A leucine on one strand of the target offered a greasy foothold, in a site that also included a helix bearing a glutamate and another strand bearing an arginine. The target was a DUF2188 domain-containing protein from Streptomyces, possibly just one domain of it, and the binder was a nanobody. All structures and binding effects here came from computational prediction, and none was measured.

Target sequence: MFGKKKRAVDAYDLEVTLRGKDGKTFTERASALDVDGCGQDGVAGAVAKEALERNPGAKHVRTVSKRTGNRGDR

Starting nanobody: EVQLQESGGGLVQAGGSLRLSCAASGSDFSRYLLGWYRQAPGKQREVVAVIYPGGHASYVDSVKGRFTISRDNAKNTVYLQMNSLKPEDTAVYYCNVRRYGSGGGDEWGKGTLVTVSS

Computed backbone of the complex, before any changes:
Amino acid sequence: MFGKKKRAVDAYDLEVTLRGKDGKTFTERASALDVDGCGQDGVAGAVAKEALERNPGAKHVRTVSKRTGNRGDR
Amino acid sequence: EVQLQESGGGLVQAGGSLRLSCAASGSDFSRYLLGWYRQAPGKQREVVAVIYPGGHASYVDSVKGRFTISRDNAKNTVYLQMNSLKPEDTAVYYCNVRRYGSGGGDEWGKGTLVTVSS
């Protein structure tokens, strides 16, 4: 393990579960590519933030992520 | 099923600009991760830029500040604006659509050649 920059560009599938203003939970699916090298937790945080921005008043319940491969080094 | 067609490639002198377009037929792009990749002669295909459904974009370091990815929902089209082009940007550029649950089952365009002369 060398340096701070990740070499691989990992791909992920994500499910973000939110609770809406009505108190009901719902799940949004997303795909992500870690171009910036921030790692699985960083990607999950960014995707969850984007989901919250699309759903005003919602609260975060959980994010589940699965690495689905990579798009080579870079 | 989505079919992708790139356009806008060509020969340009260093320091110049090009705008690549990728039009999709079939389905609405609005929910998908869209991207541009490139493959230089003798090298492996590499990611250049991606744009998320919410509009957030990420770029590899070598193109930051010079390239901009964007989309036009009315035309079902993704763009790559390339400014301050360098000879090392010479490559075939590919458009990509990535969907949730595909396990890496991406849709790719046929590519458009960009040649940057010194």

Numbering runs sequentially along each chain, without an antibody scheme. Every swap was made in the nanobody, on the best version so far, called the working design. Each chain had an L33, so the two need telling apart.

## Trial 1: Y52N and G103Y

Y52, in CDR2, lay against target A32 and hydrogen-bonded to the backbone of target L33, while G103, in CDR3, only grazed target T68. With Y52N and G103Y, predicted affinity fell sharply, and no reliable pose emerged. Asparagine may have been too short to replace tyrosine, though the added bulk at 103 could also have mattered.

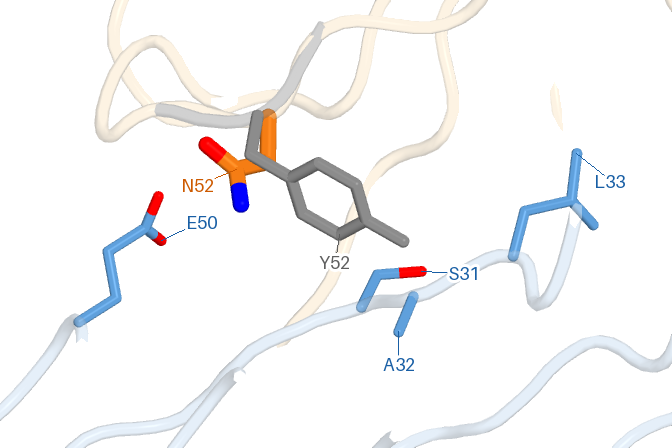
Y52N overlaid on the earlier pose near target S31, A32, L33 and E50, with the old side chain gray, the new one orange and target residues blue. Dashes in these pictures mark polar contacts in a single prediction; the description keeps to bonds found in a majority of the models.

## Trial 2: Y59N and R98W

Y59N replaced a CDR2 residue that brushed target V35 and D36. R98W replaced a CDR3 arginine that touched target A11, hydrogen-bonded to T68 and sat near the like-charged R71. The variant was a poorer predicted binder. N59 stayed peripheral and W98 spread over target A11, S31, L33 and R71, but binder V47 lost touch with target L33. Either swap could have outweighed the relief from charge repulsion.

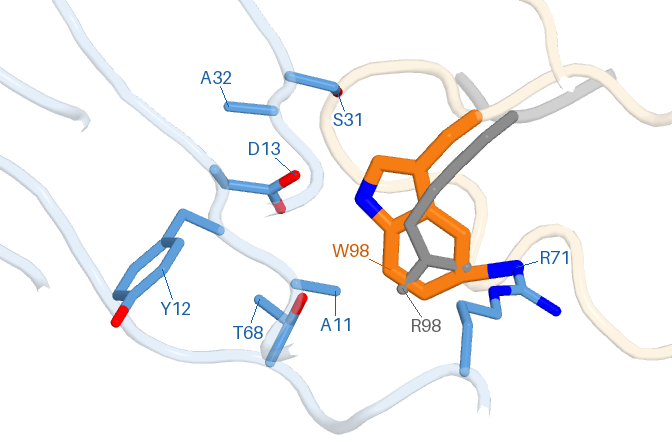
R98W among target A11, S31, T68 and R71.

## Trial 3: Y52L

Y52L, on its own, removed the tyrosine linking CDR2 to target A32 and the L33 backbone. It was predicted to weaken binding greatly, and the complex could not be placed with confidence. Leucine lacks both the ring and the hydroxyl, so a hydrophobic side chain alone was apparently not enough.

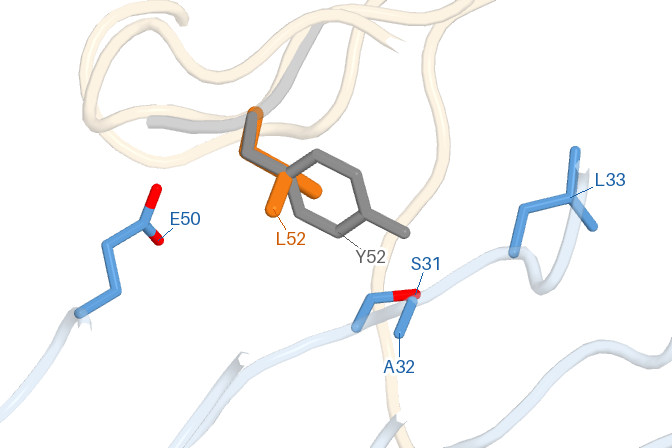
Y52L overlaid on the earlier pose beside target A32 and L33.

## Trial 4: H56Y

H56, in CDR2, made only glancing contact with target E50. With H56Y, predicted affinity increased, and this became the working design. Y56 rested on target A46 and hydrogen-bonded through its backbone to E50. Binder Y52 also reached target V47, and binder V47 reached target V35, although binder S58 let go of target V35 and D36, and binder R31 neared the like-charged target R54. The larger ring probably seated CDR2 better against the helix.

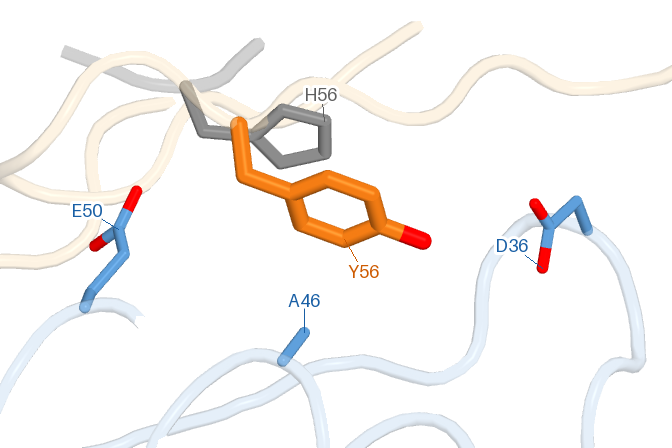
H56Y near target D36, A46 and E50.

## Trial 5: Y59M and Y100L

Y59M altered the marginal contact with target V35 and D36. Y100L replaced a CDR3 ring that covered target D13, L14, E15, R29 and A30 and hydrogen-bonded to E15. The result was a much poorer predicted binder with no dependable pose. Losing the broad tyrosine contact seemed the likelier cause, but the swaps were not separated.

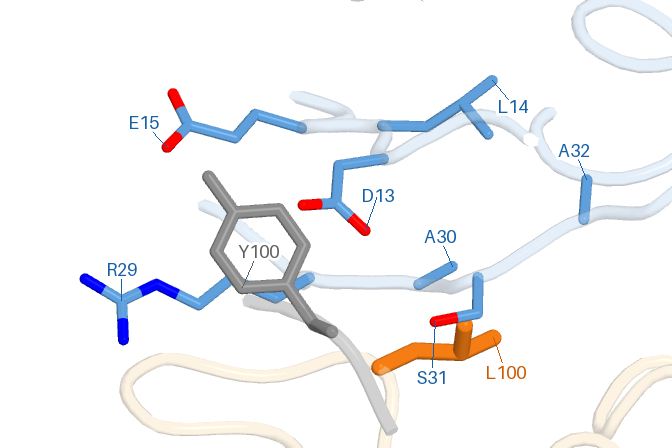
Y100L overlaid on the earlier pose near target D13, E15, R29 and A30.

## Trial 6: G54T and G101S

G54T and G101S gave side chains to glycines whose backbones hydrogen-bonded to the target, G54 in CDR2 to E50 and G101 in CDR3 to D13. Predicted affinity dropped steeply. Both new residues kept those bonds and added side-chain ones, although binder G55 lost its backbone bond to target E50. The contacts did not readily explain so large a loss; perhaps one of the loops needed glycine's flexibility.

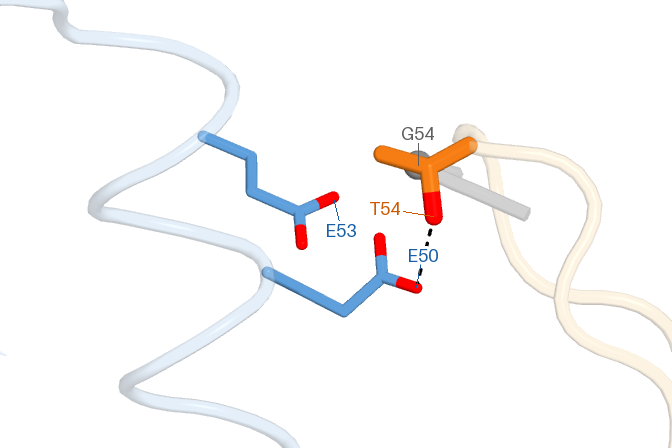
G54T beside target E50 and E53.

## Trial 7: G101L

G101L placed a branched side chain where the glycine backbone met target D13. The swap was predicted to weaken binding severely and left no trustworthy pose. This stretch of CDR3 may have lacked room for a side chain, or needed backbone angles that glycine adopts most easily.

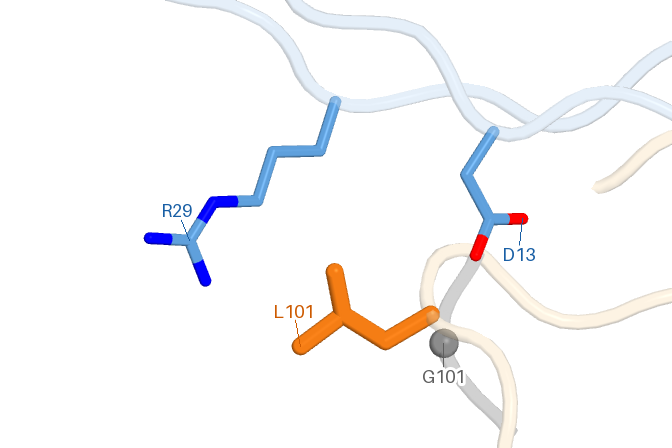
G101L near target D13 and R29.

## Trial 8: L33R and R99G

Binder L33, in CDR1, nestled against target S31, A32 and L33, while R99, in CDR3, skimmed target D13 and S31. L33R with R99G gave a far poorer predicted binder. The nanobody docked differently, with R33 forming a salt bridge to target E50 and G99 making no stable contact. The charge pair probably could not repay the lost hydrophobic fit, though glycine may also have loosened CDR3.

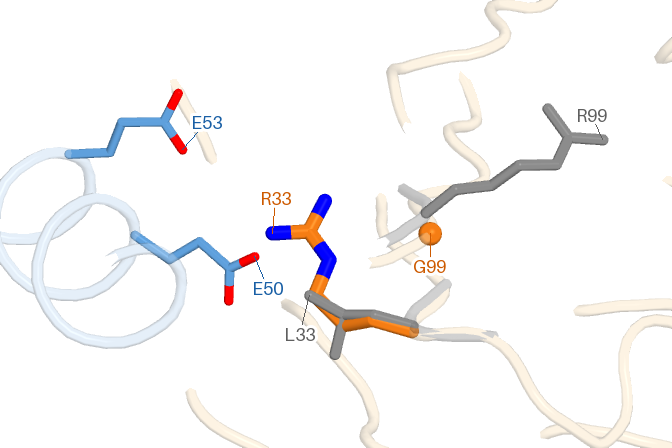
L33R and R99G near target E50 and E53, with the old binder overlaid on the new pose.

## Trial 9: Y56F and Y59R

Y56F removed the hydroxyl from the residue lying against target A46 and bonded by its backbone to E50. Y59R put a charge at the fringe, by target V35 and D36. Predicted affinity decreased greatly, and no convincing pose was found. Phenylalanine should have preserved the ring and backbone contacts, so the reason remained unclear.

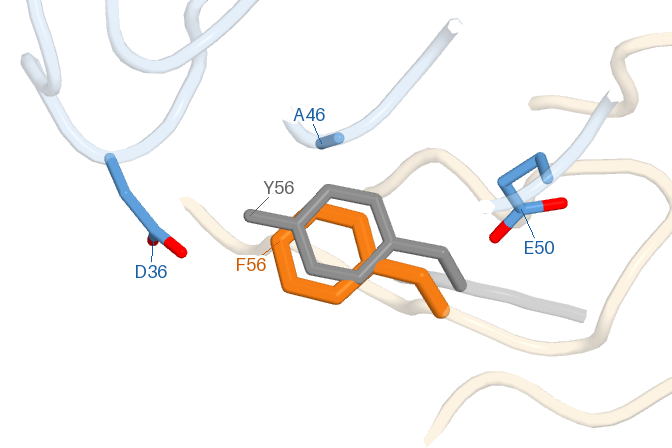
Y56F near target D36, A46 and E50.

## Trial 10: R98I and R99P

In the working design, R98 lay on target S31 and L33, hydrogen-bonded to T68 and remained close to R71, while R99 hardly met target D13 and S31. Together, R98I and R99P were predicted to strengthen binding, and both were carried forward.

I98 pressed against target L33 and R71, and P99 just brushed S31. Binder Y100 shifted from target D13, L14 and E15 toward S31, the G101 backbone gained a bond to target R29, and Y52 settled against target E50. Isoleucine plausibly removed repulsion while proline stiffened the loop, but their separate shares were unknown.

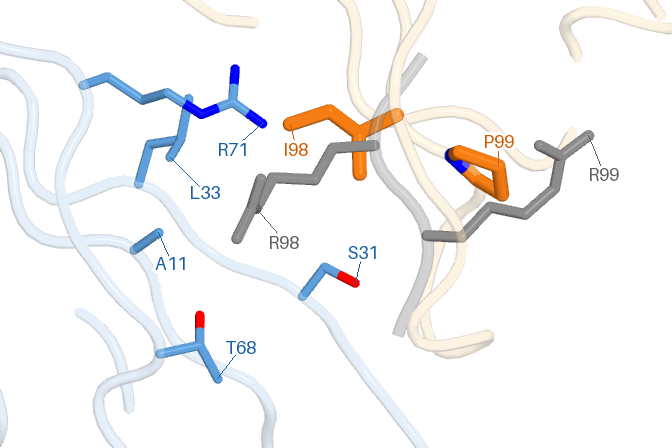
R98I and R99P near target S31, L33, T68 and R71.

## Trial 11: Y100V

Y100 now sat on target A30 and S31. Y100V made the design a much poorer predicted binder, without a credible pose. Valine was probably too short to cover this part of the strand as the ring had.

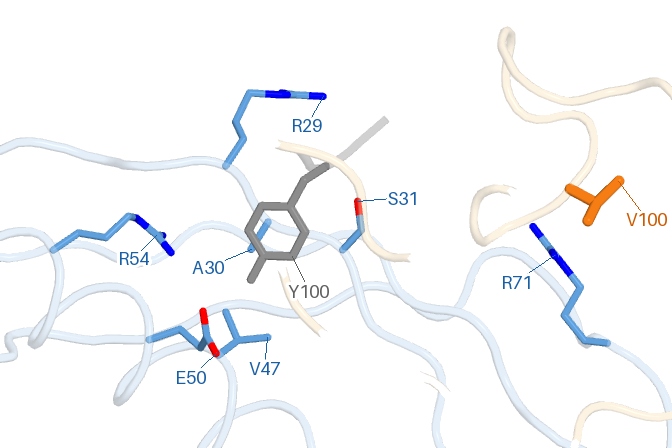
Y100V overlaid on the earlier pose near target R29, A30 and S31.

## Trial 12: Y100W

Y100W enlarged the ring over target A30 and S31. Predicted affinity decreased markedly. W100 touched target D13, E15, R29 and A30 and hydrogen-bonded to L14, A30 and S31, and new salt bridges formed elsewhere. However, binder I98 left target R71, binder V60 left target R74, and G101 lost its bond to target R29. The bigger ring may have made its contacts by displacing its neighbours.

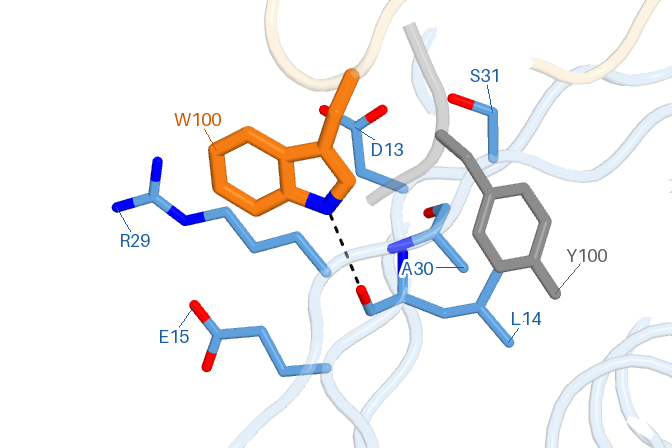
Y100W among target D13, E15, R29 and A30, with the old binder overlaid on the new pose.

## Trial 13: Y52F

Y52 lay against target A32 and E50 and still bonded to the target L33 backbone. Y52F, which removed only the hydroxyl, was predicted to weaken binding drastically, and the pose became uncertain. Since the ring remained, the hydroxyl's hydrogen bond appeared to be a key anchor.

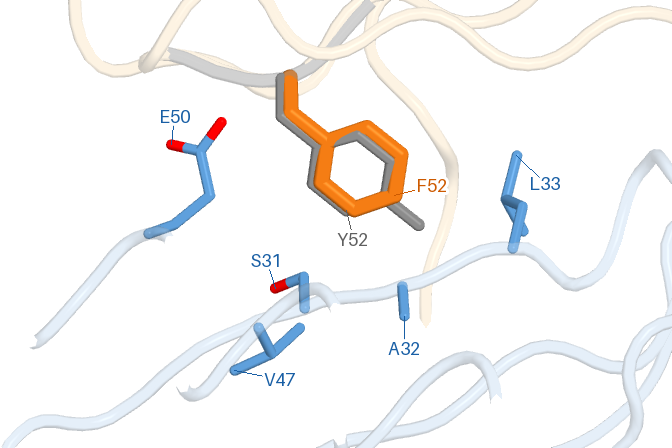
Y52F overlaid on the earlier pose beside target A32, L33 and E50.

## Trial 14: L33Q

L33Q introduced a polar amide where the binder's leucine met target A32 and L33. Predicted affinity fell a long way. Q33 kept contact with target A32 and bonded to the target L33 backbone, while Y52 lost its own bond to that backbone. Glutamine seemingly competed with the tyrosine, besides giving up the leucine-to-leucine contact.

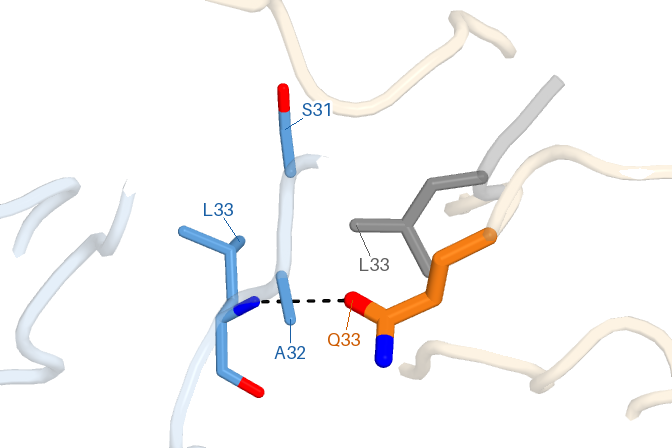
Binder L33Q against target S31, A32 and L33.

## Trial 15: G101R

The G101 backbone was now hydrogen-bonded to target R29 and S31. G101R produced a far poorer predicted binder that found no settled pose. As with leucine, crowding or backbone strain was plausible, and target R29 may have added charge repulsion.

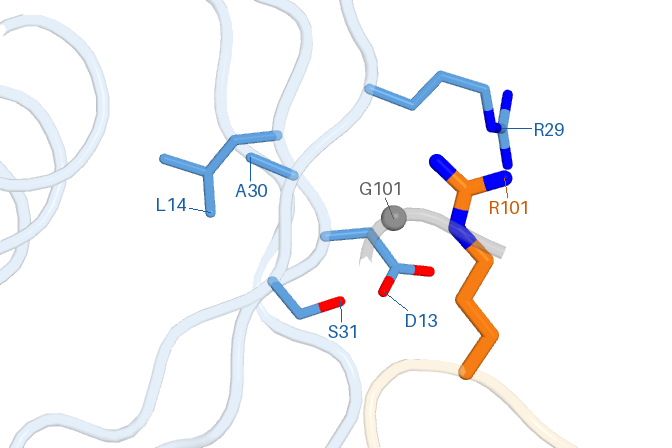
G101R overlaid on the earlier pose near target D13, R29 and S31.

## Trial 16: Y52Q and S102E

Y52Q replaced the tyrosine contacting target A32, E50 and the L33 backbone, and S102E changed a CDR3 serine that grazed target R29 and S31. The pair was predicted to weaken binding greatly, with no reliable pose. Glutamine can donate a hydrogen bond but probably lacked tyrosine's reach and rigidity; the glutamate's role was unresolved.

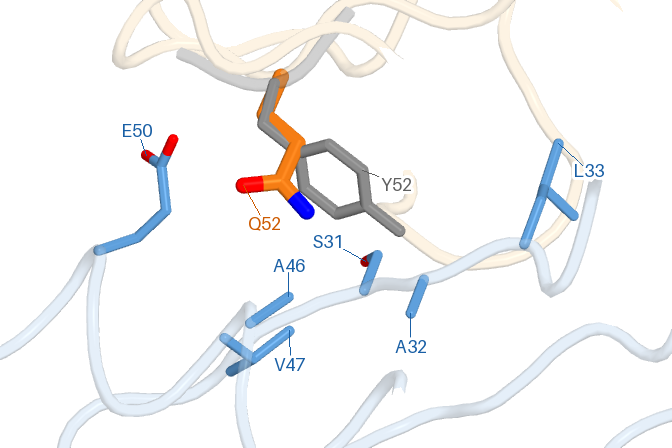
Y52Q overlaid on the earlier pose near target A32, L33 and E50.

## Trial 17: P99N

P99 made only slight contact with target S31. With P99N, predicted affinity decreased sharply. N99 touched S31 just as lightly, but binder G101 lost its backbone bond to target R29. Proline therefore seemed to act by shaping CDR3 for its neighbours.

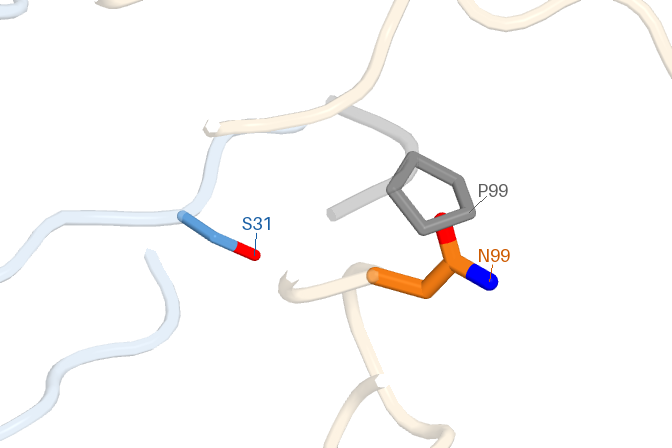
P99N beside target S31.

## Trial 18: Y100H

Y100H put a smaller, more polar ring over target A30 and S31. The variant was a much poorer predicted binder, and its placement was unreliable. Taken with valine and tryptophan, this suggested that the position needed tyrosine's particular size and shape.

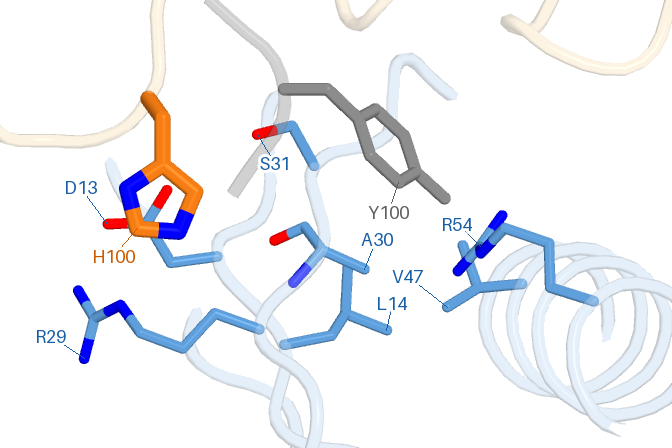
Y100H overlaid on the earlier pose near target R29, A30 and S31.

## Trial 19: L33N and P99H

L33N changed the binder leucine resting on target A32 and L33, and P99H changed the proline at the edge of target S31. Predicted affinity dropped heavily, leaving no well-defined pose. Lost hydrophobic contact and a looser loop could each have contributed.

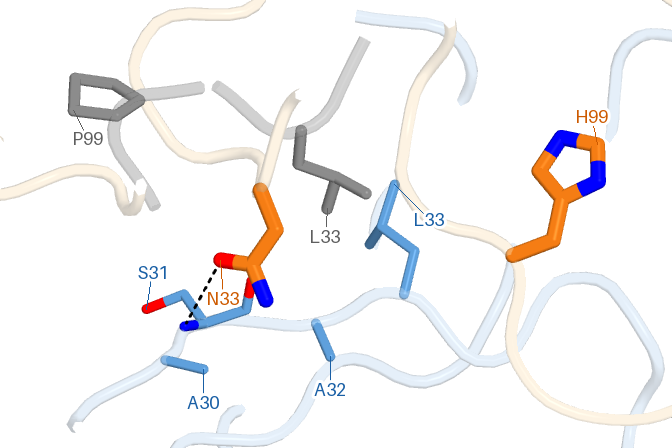
Binder L33N and P99H near target A30, S31, A32 and L33.

## What the target wanted

The best design came from trial 10 and carried H56Y, R98I and R99P. It was a far better predicted binder than the start, with a moderately confident interface.

Final nanobody: EVQLQESGGGLVQAGGSLRLSCAASGSDFSRYLLGWYRQAPGKQREVVAVIYPGGYASYVDSVKGRFTISRDNAKNTVYLQMNSLKPEDTAVYYCNVIPYGSGGGDEWGKGTLVTVSS

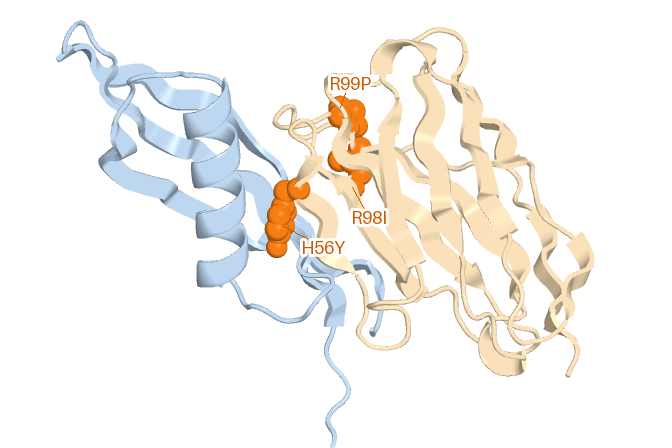
The final complex, with the target pale blue, the binder pale orange and the side chains that differ from the start as orange spheres.

The predictions favored hydrophobic cover around target A32, L33 and V35, supplied by binder L33, V47, V50 and I98, and a tyrosine at 52 whose hydroxyl could reach the target L33 backbone. At the helix, they favored Y56 against target A46, with the backbone of binder residues 54 to 56 bonding to target E50.

In CDR3, they favored proline at 99, tyrosine at 100 and glycine at 101, which together laid the loop along target R29 to S31. Binder Y37 and D106 met target R71 with a hydrogen bond and a salt bridge, although neither they nor V47 and V50 were varied.

The predictions argued against polar residues at binder position 33, side chains at 101, substitutes for Y52, P99 or Y100 and, less certainly, positive charge near target R71. Extra contacts that displaced existing ones were no route to higher predicted affinity.